Designing an antibody Fv against a PadR domain

The target is the transcription regulator PadR N-terminal domain-containing protein from Gemmatimonadota: MTDLRLRDFEELVLLSVRLEGDDACGVTIQQVLDLEAGRAVSLGAIYTALDRLARKGLVESWLGEPTPVRGGRRKRHYRITRAGLELLTEVRRTRDRMWHKAGPTGVKQEATR

The starting Fv, numbered sequentially along each chain, is: VH: DVQLQESGPSLVKPSQTLSLTCSVTGDTDDIVVWSWIRKFPGNRLEYMGYVLYSDITDYNPSLKSRISITRDTSKNQYYLDLNSVTTEDTATYYCANLNLGYWGQGTLVTVSA VL: DIVLTQSPATLSVTPGNSVSLSCRASQSVSPRLHWYQQKSHESPRLLIKYGSERESGIPSRFSGSGSGTDFTLSINSVETEDFGMYFCQQHRESPTTFGGGTKLEIK

The two are predicted to dock like this:
């Protein structure tokens, strides 16, 4: 796992799962990405990212309980793994170190779309 | 499928704490963001803040430390507390999920001696 | 905070005619500009997200356009149920802010 890489969108998906207290679903991740990253992201793109993250051991999932409101359908829930949290933390640490050296000019104002 | 309803006092005296409850019914398993918005006389809307399912909050800086948004998942409710109110806090208060477009009917709160 | 200026403040129209409502931002908000309708004694209703994406169940006579600082909500062939208040909202920069609204009323 020494060469494990985190794609930019995968990082945002992991951050969304963490913001949801390690109990996230595709539709709730979509809400957080809309809220915080300002993107109309399809559920398909989210599930593709979650599948890649799961294959990397950075997220795990389980089926939730059926509910009468949804006619007994079960939702897939996601949580970040310890490895996912460690990688996310290292990515932040690296970026913070580089920004500190680049100086106090602040964050660019351009869109991230 | 989701309904939001505000409840609480319609009249609050200056210097008191305004406390409102949002009750949520329907398929709430897909709701992660719990927001409050208010509409002043003259139709000016102001975002107040949100709380996530994980209890992480975001507040409008204009409300500084006067605002608290909390939730009780077991009751499907979330709450607004606004401390030290003045007549300028007279407004119609809405609970909402801005991402999914769900809004309550609104409750008028008048702040008057 | 980002200021959204809506114009006109009031727009009188005969049903069947088409109208355009303007929202101008104090700095670029593209693409995070949304449109709401609020009828008398009702809660706001989301019409358009991200400048141009119509919400499910919204009639095709509603459309959004624009980018950067200038956005337009167009209503083709206004119907009697369309009268009410229209607000724009940005969520490009925290805190999210709303425009002052345009009142669409019968001529």
């Amino acid at each position: 796992m020494t060469d494990l890489r985190l794609r930019d969108f995968e990082e945002l998906v992991l951050l969304s799962v963490r913001l949801e207290g390690d109990d996230a679903c595709g539709v709730t991740i979509q809400q957080v990405l809309d809220l915080e990253a300002g993107r109309a992201v399809s559920l398909g793109a989210i599930y593709t990212a979650l599948d890649r993250l799961a294959r990397k051991g950075l997220v795990e999932s389980w089926l939730g309980e059926p509910t009468p409101v949804r006619g007994g359908r079960r939702k897939r829930h996601y949580r970040i793994t310890r490895a996912g949290l460690e990688l996310l933390t290292e990515v932040r640490r690296t970026r913070d170190r580089m920004w500190h050296k680049a100086g106090p000019t602040g964050v660019k104002q351009e869109a991230t779309r | 499928d989701v309904q939001l309803q505000e409840s609480g006092p319609s009249l609050v005296k200056p210097s008191q704490t305004l406390s409102l409850t949002c009750s949520v019914t329907g398929d709430t398993d897909d709701i992660v963001v719990w927001s409050w918005i208010r509409k002043f006389p003259g139709n000016r809307l102001e975002y107040m803040g949100y709380v996530l399912y994980s209890d992480i909050t975001d507040y409008n800086p204009s409300l500084k430390s006067r605002i608290s948004i909390t939730r009780d998942t077991s009751k499907n409710q979330y709450y607004l507390d606004l401390n030290s109110v003045t007549t300028e806090d007279t407004a119609t208060y809405y609970c909402a999920n801005l991402n999914l477009g769900y809004w309550g009917q609104g409750t008028l709160v008048t702040v008057s001696a | 905070d980002i200021v959204l200026t809506q114009s006109p403040a009031t727009l009188s129209v005969t049903p069947g005619n088409s109208v355009s409502l303007s929202c101008r931002a104090s700095q670029s908000v593209s693409p995070r500009l949304h449109w709401y309708q609020q009828k008398s004694h009702e809660s706001p209703r989301l019409l358009i997200k991200y400048g141009s994406e119509r919400e499910s169940g919204i009639p095709s006579r509603f459309s959004g356009s624009g980018s950067g600082t200038d956005f337009t909500l167009s209503i083709n062939s206004v119907e009697t149920e369309d009268f009410g208040m229209y607000f724009c909202q940005q969520h490009r920069e925290s805190p999210t802010t709303f425009g002052g609204g345009t009142k669409l009323e019968i001529k």

The structures and outcomes described here are a structural model's predictions, plausible but unverified by measurement.

Q: Which word fits the predicted binding of the light R32M variant, stronger or weaker?

A: Weaker, by a wide margin. Light R32, in CDR-L1, rests against target G38. With methionine there, the model cannot place the Fv with confidence. The substitution removes a positive charge, but the modest old contact does not explain so large a fall. The starting design remains the incumbent.

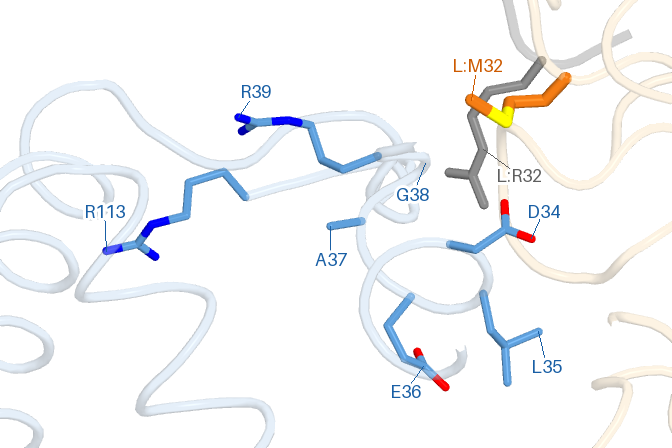
Light R32M near target D34, G38 and R39, with the old side chain gray, the new one orange and target residues blue. These views use one predicted model apiece and draw its polar contacts as dashes; the text follows the consensus of the predictions, so the two can differ.

Q: True or false: light Y50F is predicted to cost the Fv some of its binding.

A: True, binding is lost. Light Y50, in CDR-L2, hydrogen bonds to target D34 and lies against G38 and A40. Phenylalanine keeps the ring but lacks the hydroxyl, and the variant has no dependable docked structure. The bond to D34 probably matters, and tyrosine stays.

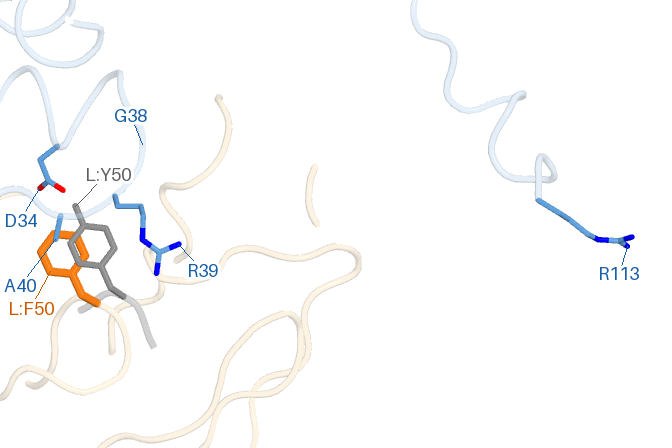
Light Y50F beside target D34, G38 and A40.

Q: What does heavy N99Q do to predicted affinity?

A: It raises it. In CDR-H3, asparagine touches target Q31 and D34, hydrogen bonding to the backbone of Q31 and to D34. Glutamine gives up those bonds here, but still touches both residues and also reaches target L35. Its extra methylene may let it lie more fully along this helix. The variant becomes the incumbent.

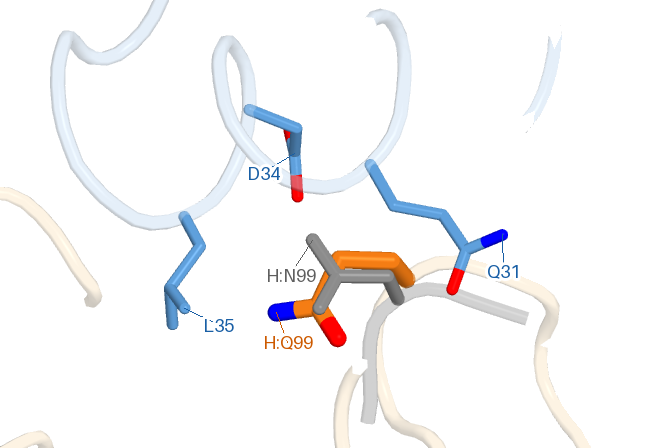
Heavy N99Q with target Q31, D34 and L35.

Q: How does heavy I56W change modelled binding?

A: It erodes it. Heavy I56, in CDR-H2, sits against target L19, whereas tryptophan finds no lasting contact. Heavy D29 gains a salt bridge to target K75, but heavy D30 leaves target V27 and heavy S54 leaves target E20. A compact aliphatic group seems to suit L19 better than a broad ring, and isoleucine is kept.

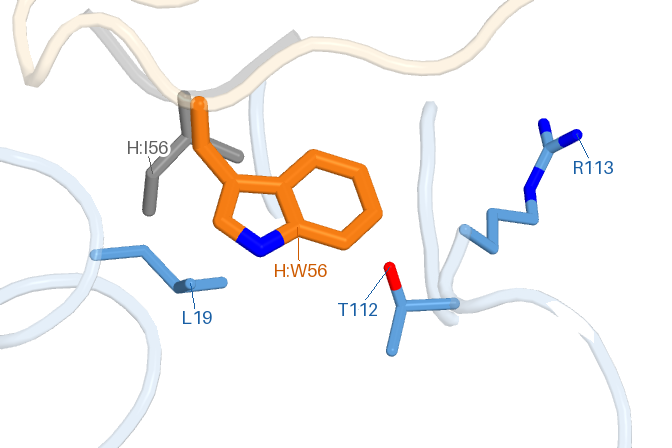
Heavy I56W near target L19.

Q: Consider heavy D27S/V32A. Does it raise, lower or preserve predicted binding?

A: It raises it. Both positions are in CDR-H1. Serine gives up the aspartate's packing and salt bridge with target R70 and only grazes target V69. Alanine loses the valine's contact with target E20, but keeps T28, Q31 and the backbone hydrogen bond to Q31. Light H91 also gains a hydrogen bond to the backbone of target L35. A smaller residue at 32 may let the Fv settle closer, though neither substitution can be credited separately. Both enter the incumbent.

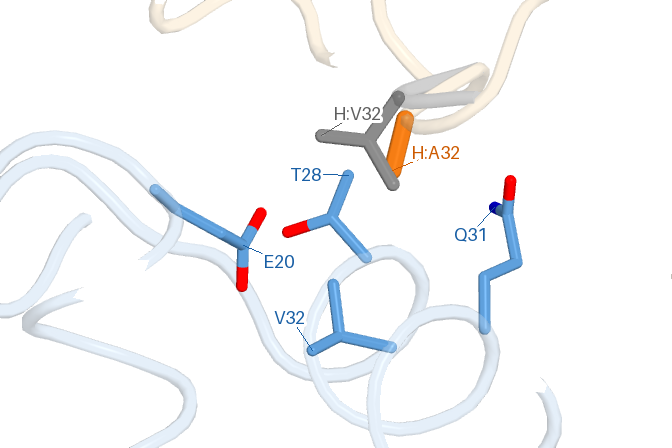
Heavy V32A among target E20, T28, Q31 and V32.

Q: Is heavy S27W/A32Y expected to bind more strongly or more weakly?

A: Far more weakly. Heavy S27 only brushes target V69, while heavy A32 nestles against target T28 and Q31. With aromatics at both positions, no reliable binding mode emerges. Crowding at 32 is a reasonable guess, but the tryptophan may contribute. The incumbent stands.

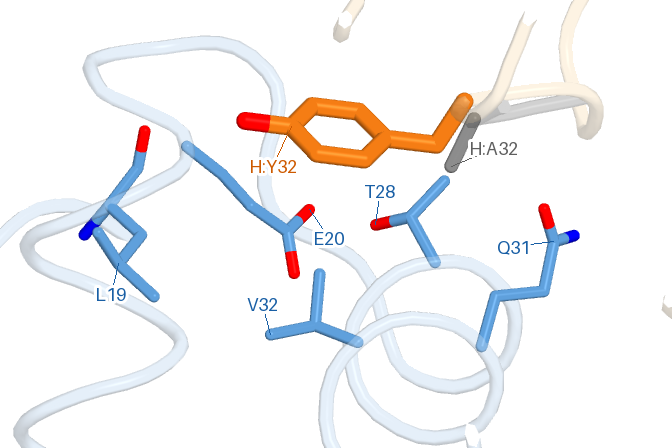
Heavy A32Y near target E20, T28 and Q31.

Q: True or false: heavy Y53K would cost the Fv some predicted binding.

A: False; it gains binding. The tyrosine, in CDR-H2, leans on target E20 and hydrogen bonds to the backbone of target D23. Lysine keeps that bond but drops the packing, and heavy L52 slips off target L19. These losses do not explain a gain. A positive charge may suit the acidic surroundings, although no salt bridge appears. This is the new incumbent.

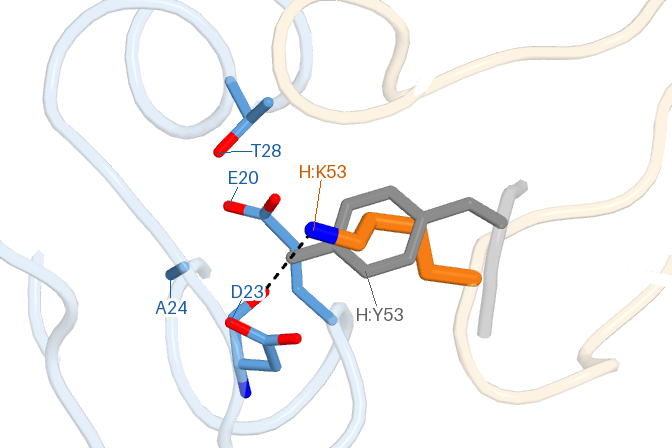
Heavy Y53K beside target E20 and D23.

Q: Tell me what heavy S27D does to computed affinity.

A: It leaves it about unchanged. Serine by now has no stable hold on the target. Aspartate restores the packing and salt bridge with target R70, and light R32 gains a salt bridge to target D34. Exposed ion pairs often barely repay the cost of shedding water, which may apply here. The incumbent keeps its serine.

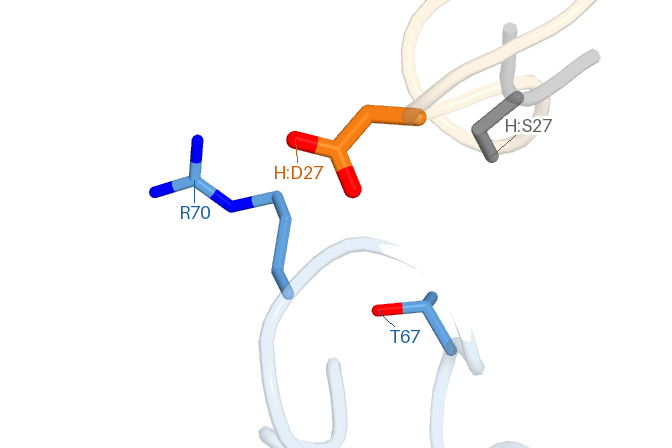
Heavy S27D near target T67 and R70.

Q: Briefly, how does heavy A32L/L100T change predicted binding?

A: It erodes it severely. Heavy A32 meets target T28 and Q31, and heavy L100, in CDR-H3, also presses on Q31. The variant cannot be docked with confidence. Leucine may overfill the space at 32, threonine may cover Q31 too poorly, or both. Neither substitution is kept.

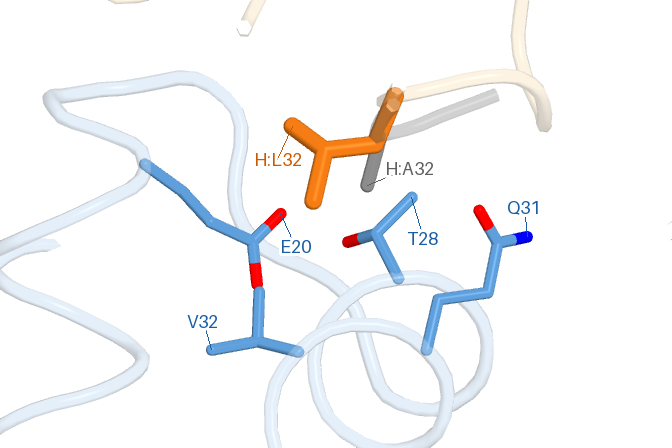
Heavy A32L near target T28, Q31 and V32.

Q: Consider heavy D27 restored alongside two other substitutions, making heavy S27D/V33I with light R32M. Is predicted binding raised, lowered or preserved?

A: Raised. Heavy D27 lies against target V69 and R70 and forms a salt bridge with R70, where serine had no lasting contact. Heavy I33, in CDR-H1, keeps the valine's contact with target L35 and adds Q31. Light M32 spreads across target D34, G38, R39 and A40, where arginine packed only against G38. Heavy L52 also regains target L19, and heavy Q99 hydrogen bonds to target D34.

Wider packing is a plausible reason, though no one substitution can claim the gain. Light R32M alone did very poorly in the starting design, so its effect appears to depend on the rest of the Fv. All three pass into the incumbent.

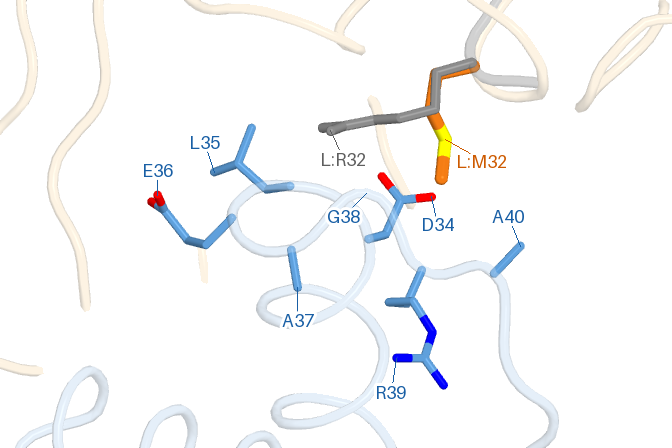
Light R32M with target D34, G38, R39 and A40.

Q: Pick the word for the modelled binding of heavy D29I/S54Q: stronger or weaker?

A: Weaker, and greatly so. Heavy D29, in CDR-H1, forms a salt bridge with target R70. Heavy S54, in CDR-H2, hydrogen bonds to the backbone of target L19 and touches E20. The model finds no convincing placement for the variant. Isoleucine cannot pair with a charge, and glutamine may be too long for the serine's bond, so either could be responsible. The incumbent is unchanged.

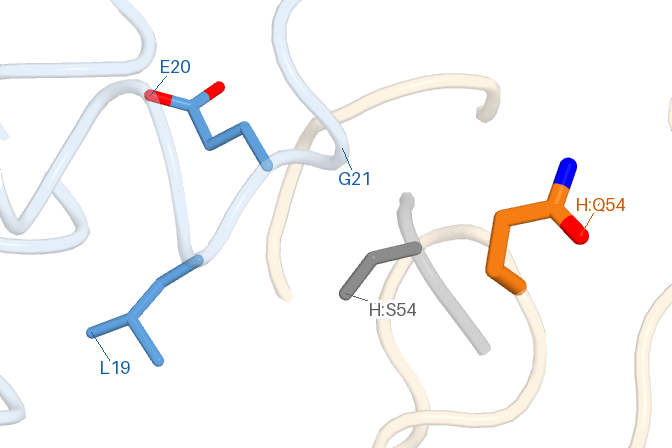
Heavy S54Q near target L19, E20 and G21, with the variant laid onto the earlier design's pose.

Q: True or false: heavy Y50V is expected to give up some binding.

A: True, binding is lost. Heavy Y50, in CDR-H2, covers target L35 and hydrogen bonds to target E36. Valine hardly reaches L35 and has no hydroxyl for E36, and light H91 loses a hydrogen bond to the backbone of target D34. Both reach and polarity seem to count, so tyrosine stays.

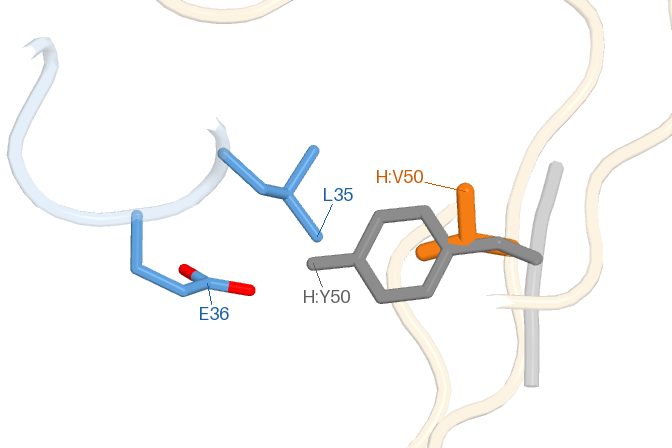
Heavy Y50V beside target L35 and E36.

Q: What does heavy L100F with light H91N do to predicted affinity?

A: It lowers it. Heavy F100 touches target Q31, just as leucine does. Light N91, in CDR-L3, keeps the histidine's hydrogen bonds to target D34 and its backbone, but no longer packs against that residue. The missing ring may matter, or phenylalanine may fit less well. The incumbent stands.

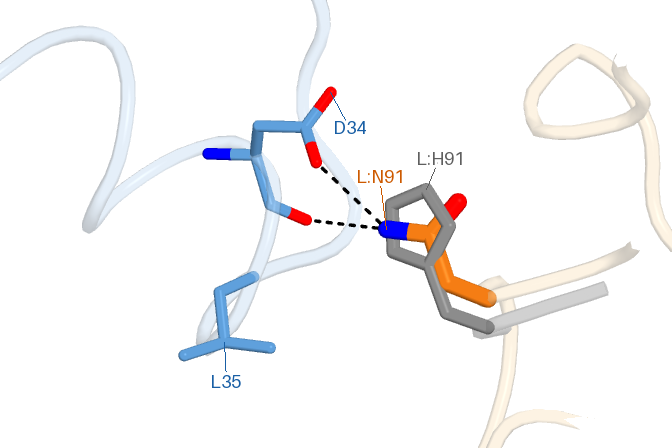
Light H91N beside target D34 and L35.

Q: Explain briefly how heavy A32V/S54K changes computed binding.

A: It erodes it. Heavy V32 adds target E20 to the contacts with T28 and Q31, but loses the backbone hydrogen bond to Q31. Heavy K54 touches target G21, abandoning the serine's bond to the L19 backbone and its contact with E20. Valine did make the Q31 bond in the starting design, so it need not be the cause. Still, the result fits a preference for small residues at both sites, and neither substitution is kept.

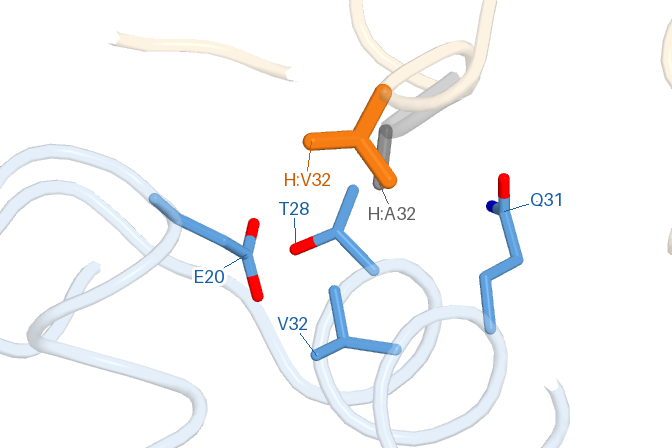
Heavy A32V among target E20, T28 and Q31.

Q: Consider heavy D27Y/I31L/Y50W. Does it raise, lower or preserve expected binding?

A: It lowers it sharply. In the incumbent, heavy D27 pairs with target R70, heavy I31 in CDR-H1 skims target T28 and Q31, and heavy Y50 engages target L35 and E36. The variant yields no trustworthy complex. It removes a charge and replaces the hydroxyl-bearing ring at 50 with a larger one, but the causes cannot be separated. The incumbent stays.

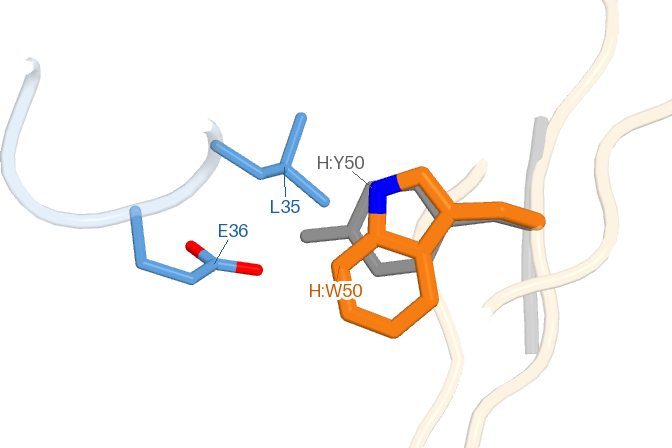
Heavy Y50W near target L35 and E36, with the variant laid onto the earlier design's pose.

Q: Stronger or weaker: what is predicted for heavy Y50L?

A: Weaker. Leucine keeps the tyrosine's packing against target L35 but cannot hydrogen bond to E36. Farther off, heavy D27 loses target V69 and its salt bridge to R70, and heavy A32 stops packing against target Q31. Covering L35 is apparently not enough, and tyrosine is retained.

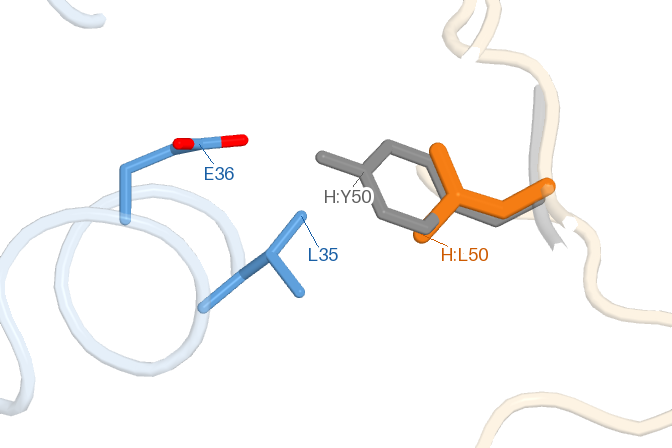
Heavy Y50L beside target L35 and E36.

Q: True or false: heavy Y50M/Q99R would cost the Fv some modelled binding.

A: True, a great deal is lost. Heavy M50 touches target L35 but lacks the tyrosine's bond to E36. Heavy R99 keeps the glutamine's packing with target Q31 and D34, turning the hydrogen bond with D34 into a salt bridge. Heavy D27 switches its salt bridge from target R70 to K75 and touches T67. Losing the tyrosine probably hurts, as with valine and leucine, and the arginine may add to the damage. Neither is kept.

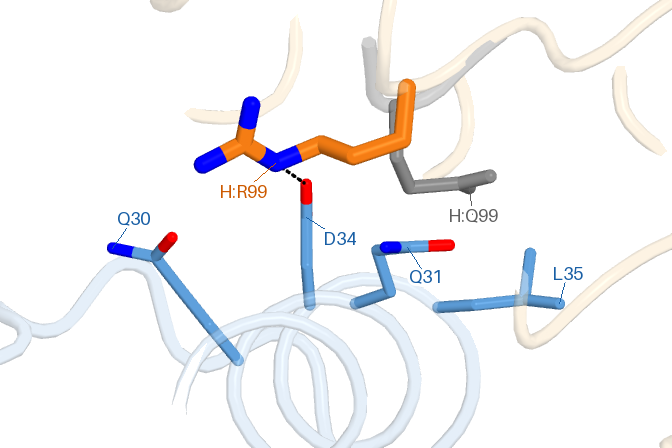
Heavy Q99R with target Q31, D34 and L35.

The best design overall carries heavy V32A/V33I/Y53K/N99Q and light R32M, with heavy 27 back at aspartate. It is predicted to bind far better than the start, with a confidently modelled interface.

Its sequence is: VH: DVQLQESGPSLVKPSQTLSLTCSVTGDTDDIAIWSWIRKFPGNRLEYMGYVLKSDITDYNPSLKSRISITRDTSKNQYYLDLNSVTTEDTATYYCANLQLGYWGQGTLVTVSA VL: DIVLTQSPATLSVTPGNSVSLSCRASQSVSPMLHWYQQKSHESPRLLIKYGSERESGIPSRFSGSGSGTDFTLSINSVETEDFGMYFCQQHRESPTTFGGGTKLEIK

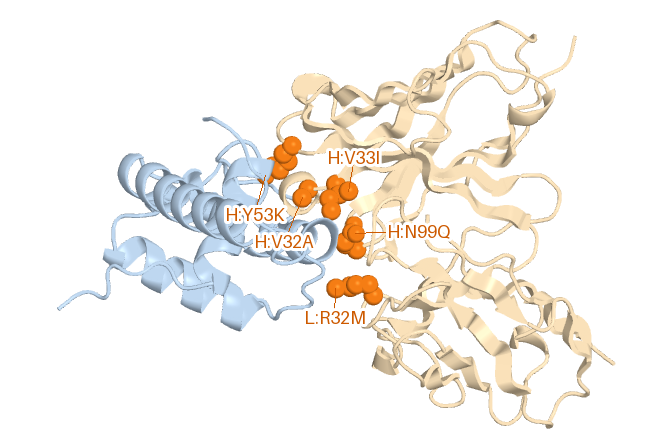
The final complex, with the target pale blue, the Fv pale orange and the side chains that differ from the start as orange spheres.

The predictions favor a binder centered on the target helix bearing Q31, D34, L35 and E36. They support tyrosine at heavy 50, covering L35 and bonding to E36, and tyrosine at light 50, bonding to D34. Glutamine at heavy 99 and histidine at light 91 supply further neutral or weakly basic partners for D34. Around target Q31, the favored design has a small residue at heavy 32, aliphatic ones at heavy 33 and 100, and the hydrogen bond of heavy N97.

At the edges, the predictions favor isoleucine at heavy 56 against target L19, serine at heavy 54 and lysine at heavy 53 near target E20 and D23. Aspartates at heavy 27, 29 and 30 face target R70 and K75, though the one at 27 adds little alone. Methionine at light 32 suits the target's G38 to A40 loop only in the context of the other substitutions.

The predictions argue against replacing either tyrosine at position 50 or putting tryptophan at heavy 56. Less firmly, since those variants carry other substitutions too, they argue against enlarging heavy 32 or 54.